# Reading a nanobody interface on a RelE/ParE family toxin

The target is a Flavobacterium toxin of the RelE/ParE family, part of a type II toxin-antitoxin system.

Target sequence: MVKEVVWSEIAELQIKLISELYELQSSKLKAKNLIKEIVTSSMVLKKFPELGTKQEVYPARNYYYRYILTGHYKLIYFISNQSIVIATVFDTRQNPEKLNIFLNENF

The site centers on a helix carrying the toxin's E9, I10, E12 and L13. It extends to strand residues V6, W7, F78 and V85, and to N106 and F107 at the end of the chain. The binder is a 117-residue nanobody, numbered sequentially rather than by an antibody scheme.

Starting nanobody: EVQLVESGGGLVQPGGSLRLSCVGSGRTSSIESRGWYRQAPGQEPEFLARILFLGTTRYADSVKGRFTISRDLAKSTVYLQMDYLKPEDTAVYYCNARLIRPNGEAWGQGTQVTVSS

The predicted pose of the binder on its target:
Amino acid sequence: MVKEVVWSEIAELQIKLISELYELQSSKLKAKNLIKEIVTSSMVLKKFPELGTKQEVYPARNYYYRYILTGHYKLIYFISNQSIVIATVFDTRQNPEKLNIFLNENF
Amino acid sequence: EVQLVESGGGLVQPGGSLRLSCVGSGRTSSIESRGWYRQAPGQEPEFLARILFLGTTRYADSVKGRFTISRDLAKSTVYLQMDYLKPEDTAVYYCNARLIRPNGEAWGQGTQVTVSS
């Protein structure tokens, strides 16, 4: 059975913030198109849940986070028995330690 | 653990308005979506509204047009704007969160809304 893709409230917050930044730098239409692209790209995980690259977390405590890329953004996810959970969306232009801290503290 | 705290309840006259807030704390990264329910004495809990992915909303027919759900994700807060209140809206109002790890739900302790002359 195909697992459903589910988004955490935090992942939703991240795409909202990305949208707001992109709207300021470009346009409302382009921001909408970016968000659509990000959400649509996550749907491939329904068929291919292990498509994403393993996301390293330090210190190494588990290896179940994965990511796919859409532009500059990592869609960080994990696979559960019932669903594929988008845990956050991370702008790779930021300090990567921010992602490590988030994953150690929240999941 | 996810904790939900409702506020904004109280006594209001028929035709009045109230705005409820539901603040989430703890492991809020586990929250998928939030909604509002109410329960009057001697009755079953009643679904009112839910806000979903990308801000999609759903409402019970009984409150559609009078109640509006909204959220501020940065504050981990969901709101219920209640307009044109009637005595029939008197109940304890509960915030609900649907959880993704582990699957389940979290509930607040509730806030009393009383609509009376």
């Amino acid at each position: 059975m195909v697992k459903e893709v589910v988004w955490s409230e935090i992942a939703e917050l991240q795409i909202k913030l990305i949208s707001e930044l992109y709207e300021l730098q470009s346009s409302k239409l382009k921001a909408k198109n970016l968000i659509k692209e990000i959400v649509t790209s996550s749907m491939v995980l329904k068929k291919f849940p292990e498509l994403g690259t393993k996301q390293e977390v330090y210190p190494a405590r588990n290896y179940y986070y994965r990511y796919i890329l859409t532009g500059h953004y990592k869609l960080i996810y994990f696979i559960s028995n019932q669903s594929i959970v988008i845990a956050t969306v991370f702008d790779t232009r930021q300090n990567p330690e921010k992602l490590n801290i988030f994953l150690n503290e929240n999941f | 653990e996810v904790q939900l705290v409702e506020s904004g309840g109280g006594l209001v006259q028929p035709g009045g308005s109230l705005r409820l807030s539901c603040v989430g704390s703890g492991r809020t990264s586990s929250i998928e979506s939030r909604g509002w329910y109410r329960q009057a004495p001697g009755q079953e809990p009643e679904f009112l509204a839910r806000i979903l992915f990308l801000g999609t909303t759903r409402y019970a027919d009984s409150v559609k047009g009078r109640f509006t759900i909204s959220r501020d994700l940065a504050k981990s807060t969901v709101y219920l704007q209640m307009d044109y209140l009637k005595p029939e809206d008197t109940a304890v109002y509960y915030c609900n969160a649907r959880l993704i790890r582990p699957n389940g739900e979290a509930w607040g302790q509730g806030t009393q809304v009383t609509v009376s002359s």

All structures and effects on binding here come from prediction, not from lab experiments. Every change is to the nanobody, and each variant is compared with the baseline, the best design up to that point.

## The rim of CDR2 and CDR3

The first variant is L52G+N103S. L52 in CDR2 only grazes the toxin's E12, and N103 in CDR3 grazes its Q82. In the modelled complex, the variant binds about as well as the baseline, which stays. G52 still brushes E12, while S103 has no steady partner. The nanobody's F53 loses the toxin's I15, and its R101 nears the like-charged R61, at no apparent net cost.

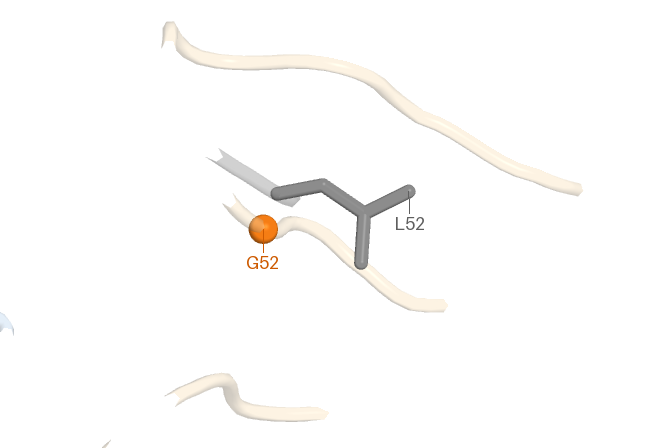
L52G, with the old side chain gray and the new residue orange; target residues, blue in these close-ups, are too distant to appear here. The close-ups each come from a single predicted structure, whose polar contacts are dashed; the text follows the consensus of the predictions, so the two can differ.

L52I+N103H puts a branched side chain and a ring at the same positions. The prediction is again a neutral change, so it is not kept. Both residues make the same glancing contacts as before. The nanobody's R34 now packs against the toxin's E9, and R101 hydrogen-bonds to its Y65. Positions 52 and 103 probably touch too little for these swaps to matter.

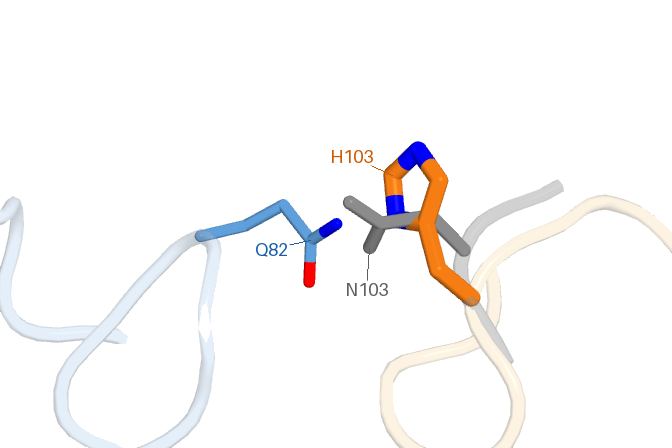
N103H beside the target's Q82.

## The helix face and its flanks

Consider S29I+R34P, both in CDR1. S29 rests against the toxin's I10, N106 and F107 and hydrogen-bonds to the N106 backbone, while R34 forms a salt bridge with E9. The pair worsens predicted binding sharply, and no reliable pose emerges. Isoleucine may crowd a snug spot, and proline removes a charge and constrains the backbone. Either could be responsible.

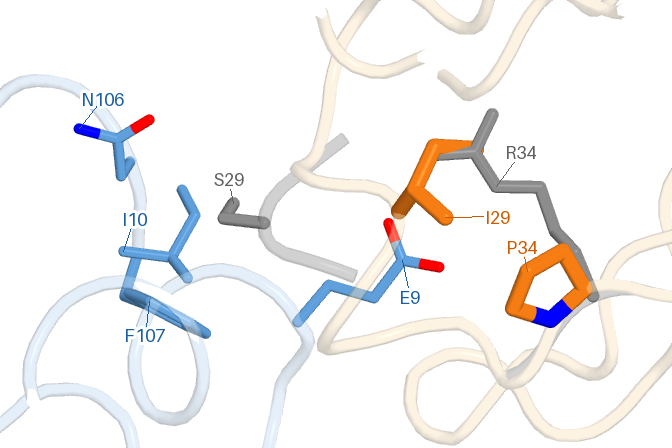
S29I+R34P laid onto the earlier pose, with the target's E9, I10, N106 and F107.

L54D+I100G alters both flanks. The backbone of L54 hydrogen-bonds to the toxin's E12, and I100 in CDR3 lies against S8 and V85. This variant likely ranks far below the baseline, and the model cannot place it with confidence. Aspartate may be repelled by E12, while glycine gives up the hydrophobic cover over V85.

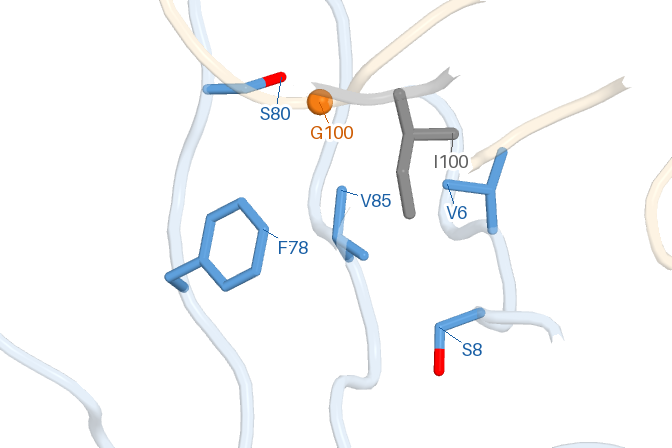
I100G with the target's V6, S8, F78, S80 and V85.

Next is I31H+F53Y. I31 packs against the toxin's E9 and shares a backbone-to-backbone hydrogen bond with it. F53 sits among W7, E12, I15 and V39. In simulation, the variant binds far less favorably and has no dependable pose. Tyrosine's hydroxyl may suit that largely nonpolar patch poorly, though histidine at 31 could equally be the problem.

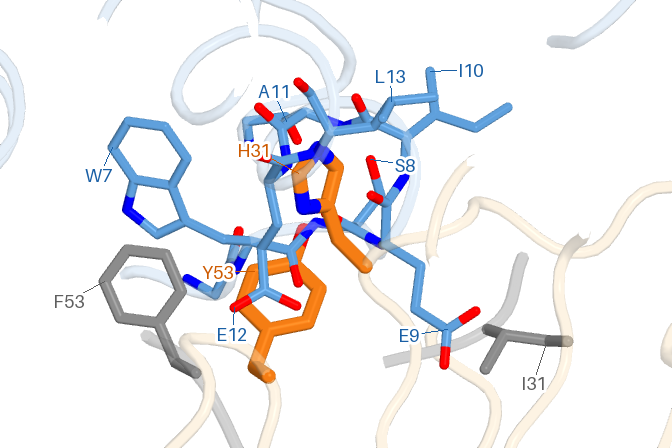
I31H+F53Y laid onto the earlier pose, near target residues including W7, E9 and E12.

I31N+F53H changes the same residues, the one against E9 and the one beside W7. The computed verdict is a much worse binder, again with no settled placement. Both replacements are more polar than the originals, so lost hydrophobic packing is a plausible cause.

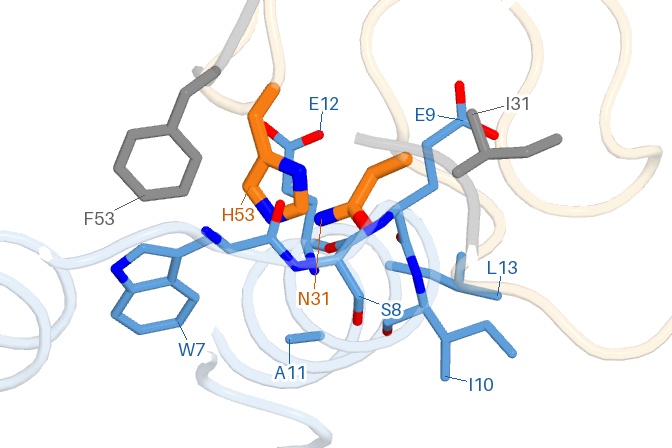
I31N+F53H laid onto the earlier pose, along the target's W7 through L13.

Take S33Q+R34H, where S33 brushes the toxin's E9 and R34 pairs with its charge. Predicted binding falls steeply, leaving no trustworthy pose. Histidine is shorter than arginine and mostly uncharged, so it probably cannot sustain the salt bridge. The larger glutamine may add crowding.

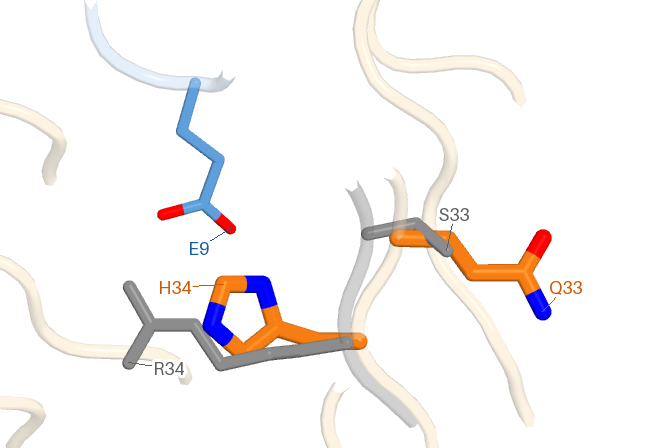
S33Q+R34H laid onto the earlier pose, beside the target's E9.

In R27H+E32Y, the outgoing R27 lightly touches the toxin's N106, and E32 lies against V6. The variant is expected to rank below the baseline. The nanobody docks differently, with Y32 against the toxin's L13 and K16 and H27 making no steady contact. The new contacts apparently do not make up for leaving the original arrangement.

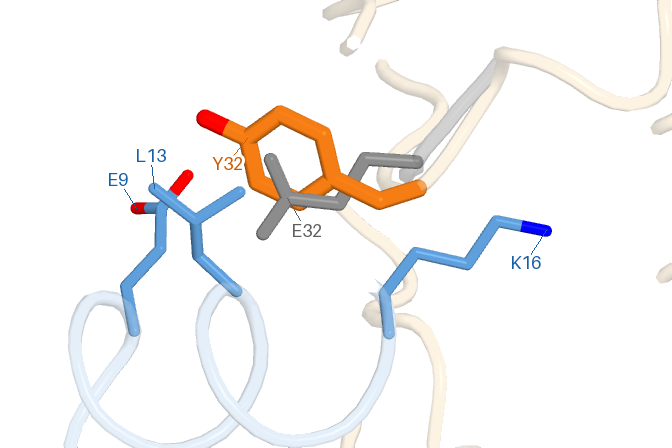
E32Y with the target's E9, L13 and K16, the old binder laid onto the new pose.

## CDR2 and CDR3 over the helix and strands

L54Q+I100V revisits the backbone link to the toxin's E12 and the packing on S8 and V85. The modelled variant binds more favorably and becomes the baseline. Q54 keeps the backbone hydrogen bond without adding a negative charge, and V100 keeps V85 while letting go of S8. R101 gains a hydrogen bond to the toxin's Y65, but that also appeared in the neutral L52I+N103H. The contacts do not clearly explain the gain.

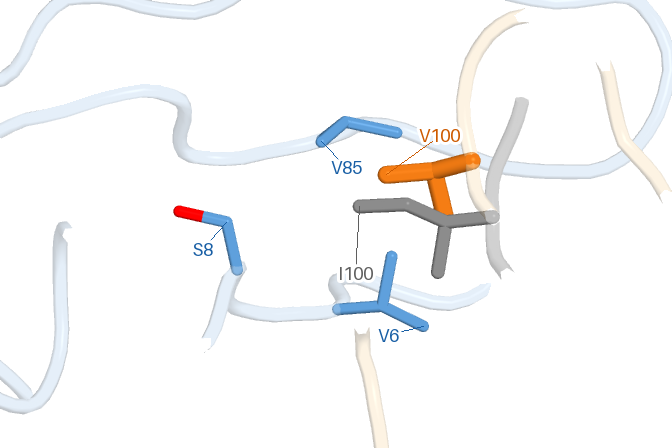
I100V with the target's V6, S8 and V85.

F53I+R101W replaces the ring beside the toxin's W7 and the arginine that now packs on Y63 and F78 and bonds to Y65. The prediction is a far weaker binder with no credible pose. Isoleucine lacks phenylalanine's flat face, and rigid tryptophan is unlikely to reproduce arginine's reach. Their separate effects are unknown.

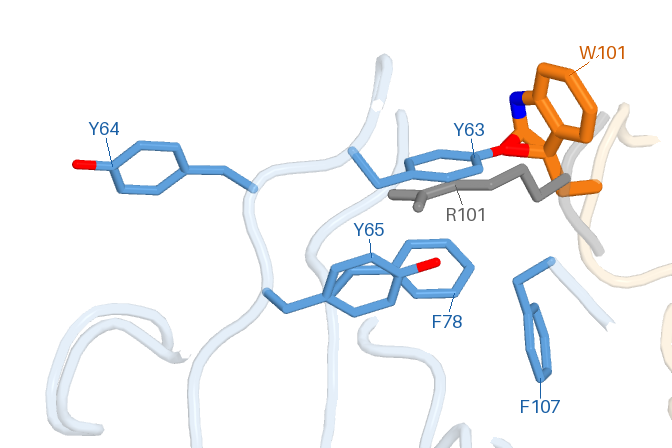
R101W with the target's Y63, Y64, Y65, F78 and F107.

## Along CDR1, with F53 nearby

Consider T28I+S30N, at two positions with no steady target contact. The pair improves predicted binding and is carried forward. I28 now packs on the toxin's I10, which S29 no longer does, and N30 grazes N106 and F107. Meeting one isoleucine with another is the likeliest benefit, although neither change is tried alone.

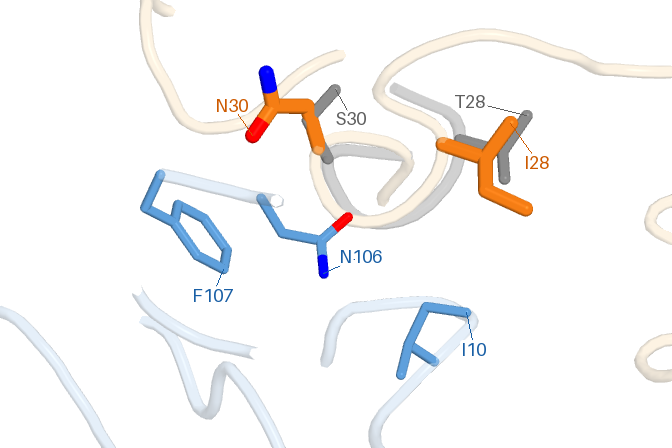
T28I+S30N with the target's I10, N106 and F107.

I28T+I31Q returns threonine to the position against I10 and replaces the isoleucine against E9. It likely ranks far below the baseline, with no convincing pose. Earlier designs docked with T28, so suspicion falls mainly on Q31. The hydrogen bond at 31 uses the backbone, but a nonpolar side chain may help hold it in place.

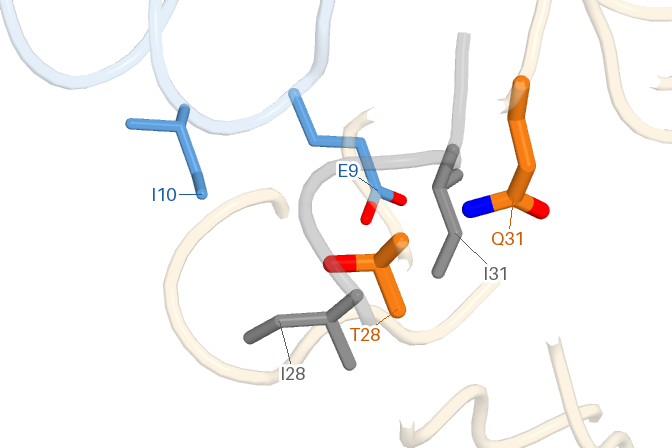
I28T+I31Q beside the target's E9 and I10.

S33V+R34L makes the light touch and the salt bridge at the toxin's E9 both hydrophobic. In simulation, binding is far less favorable and the placement is uncertain. Neither side chain can balance a carboxylate, which probably leaves E9 poorly satisfied.

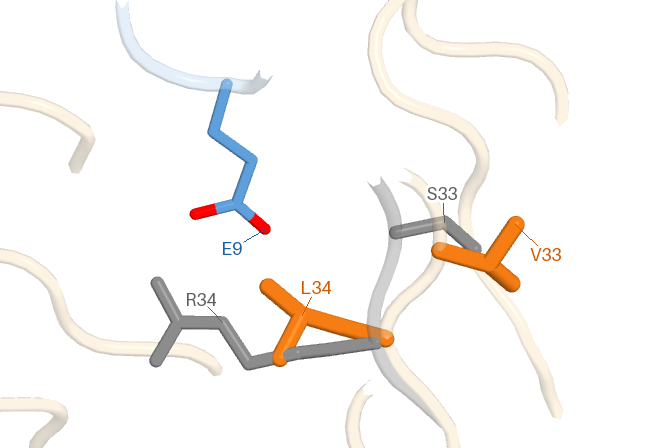
S33V+R34L laid onto the earlier pose, next to the target's E9.

E32I+R34M changes the residues meeting the toxin's V6 and E9. The computed result is a much poorer binder that finds no reliable pose. Methionine has much of arginine's length but no charge, hinting that length is not enough at 34. I32 may also contribute.

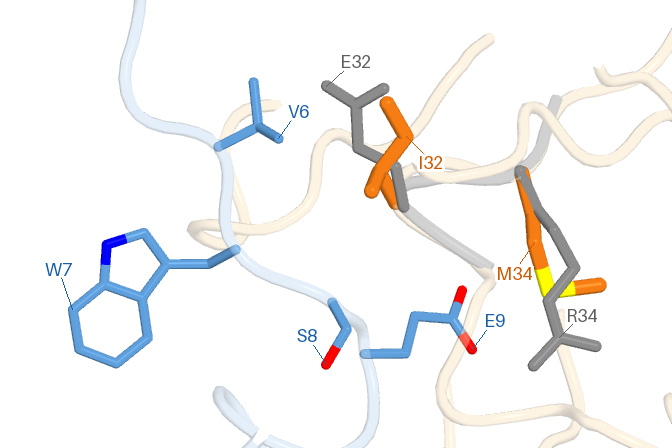
E32I+R34M laid onto the earlier pose, with the target's V6, W7, S8 and E9.

Take E32H+F53M, which changes the contact with the toxin's V6 and the ring among W7, E12, I15 and V39. Predicted binding worsens greatly. H32 still meets V6 and R34 gains packing on E9, but M53 retains only W7. A slim, flexible side chain seems unable to fill the space the ring occupies.

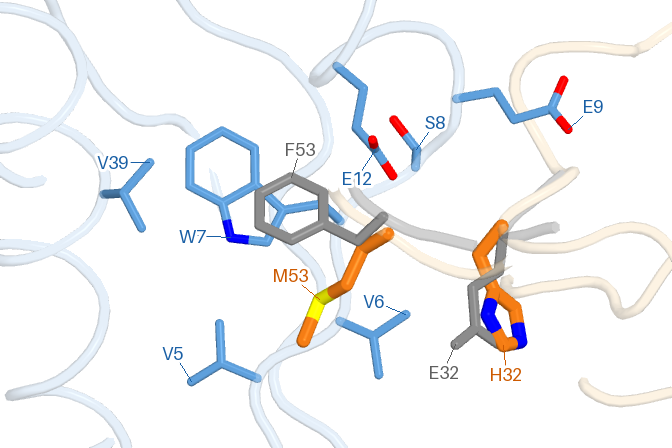
E32H+F53M with target residues including V6, W7, E12 and V39.

I31R+F53L puts a positive charge in place of the packing on the toxin's E9, and leucine beside W7. The variant is expected to rank far below the baseline, and its pose is unresolved. A nearby acid does not guarantee room for arginine, and leucine may underfill the patch at 53.

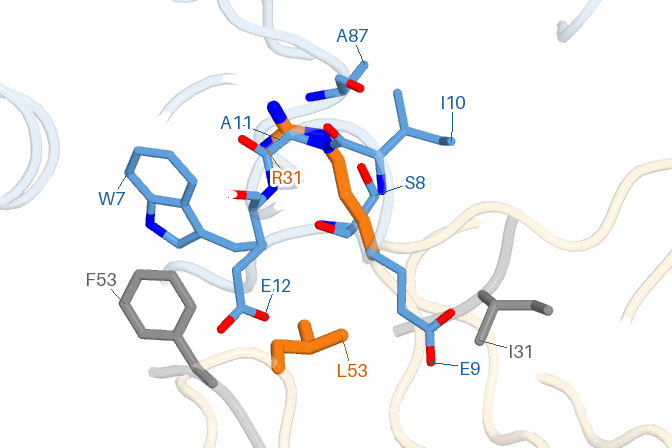
I31R+F53L laid onto the earlier pose, near target residues including W7, E9 and E12.

## CDR1 and the toxin's tail

In S29G+R34K, the outgoing S29 hydrogen-bonds to the toxin's N106 and packs against both it and F107, while R34 bridges to E9. The modelled variant binds more favorably and becomes the baseline. G29 makes a backbone-to-backbone hydrogen bond with N106. K34 keeps the salt bridge and adds a bond from its backbone to E9. The nanobody's R27 gains packing on F107 and a hydrogen bond to the N104 backbone. Glycine may let the loop settle against the tail while lysine preserves the charge, but the credit cannot be divided.

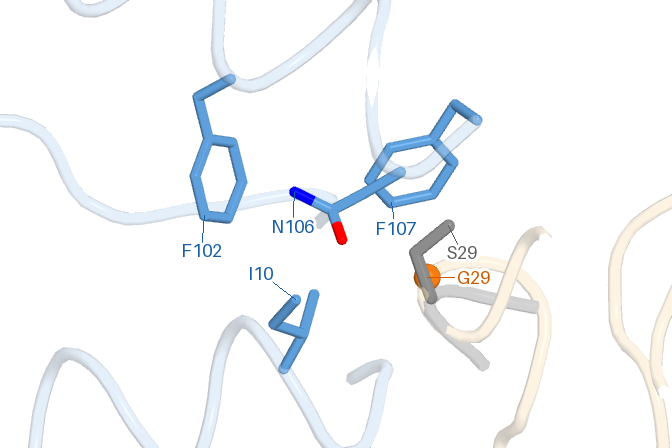
S29G with the target's I10, F102, N106 and F107.

R27M+N103L replaces two polar residues. R27 packs on the toxin's N106 and F107 and hydrogen-bonds to the backbones of N104 and F107, though it lies near the like-charged R61. N103 now rests on Q82. The prediction is a worse binder, so the baseline stays. Both new residues keep the packing, but M27 loses the hydrogen bonds. Since 103 tolerated earlier swaps, those bonds probably matter more than relief from R61.

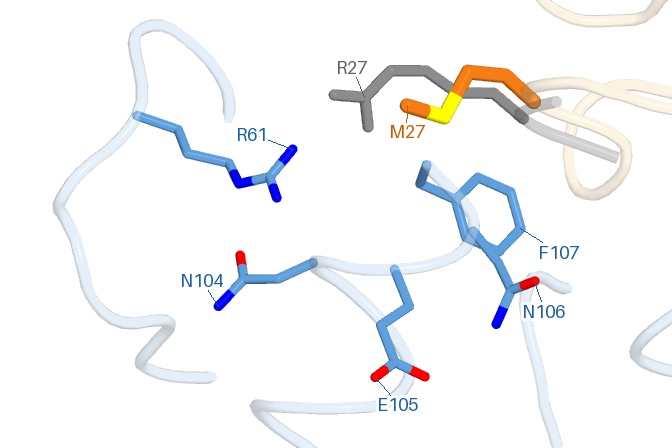
R27M with the target's R61, N104, E105, N106 and F107.

## What the target wants

The best design carries T28I+S29G+S30N+R34K+L54Q+I100V. It is predicted to bind far better than the start, with a confidently modelled interface.

Final nanobody: EVQLVESGGGLVQPGGSLRLSCVGSGRIGNIESKGWYRQAPGQEPEFLARILFQGTTRYADSVKGRFTISRDLAKSTVYLQMDYLKPEDTAVYYCNARLVRPNGEAWGQGTQVTVSS

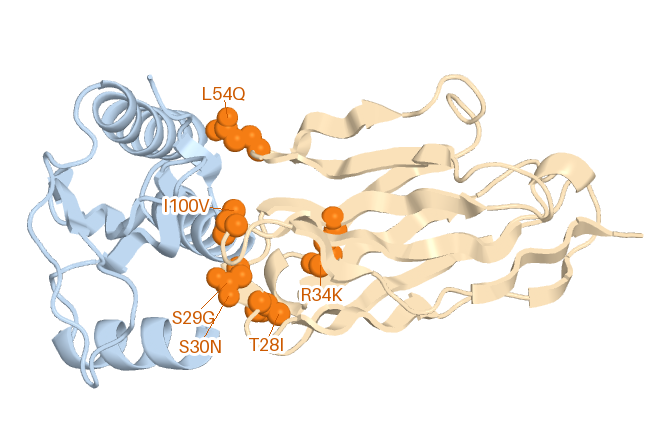
The final complex, with the target pale blue, the binder pale orange and side chains that differ from the start as orange spheres.

The predictions favor a positive side chain at nanobody position 34, lysine or arginine, paired with the toxin's E9. They also favor isoleucine at 31 against E9 and phenylalanine at 53 among W7, E12, I15 and V39. Every variant that removes one of these features fares far worse, though always with a second change present. The framework's R71 bridges to E12 and L73 packs on the same helix, but neither is varied.

Around that core, the favored design has a hydrophobic residue at 28 against I10, glycine at 29 beside N106, and arginine at 27 bonding to the tail's backbone. It has neutral glutamine at 54 near E12, valine at 100 over V85, and arginine at 101 reaching Y63, Y65 and F78. No variant that replaces E32, against V6, comes out ahead. Positions 52 and 103 look more forgiving.

The predictions argue against an uncharged residue at 34, a polar or charged one at 31, and even close substitutes for F53. With less certainty, they also discourage bulk at 29, an acid at 54 and stripping the side chain from 100.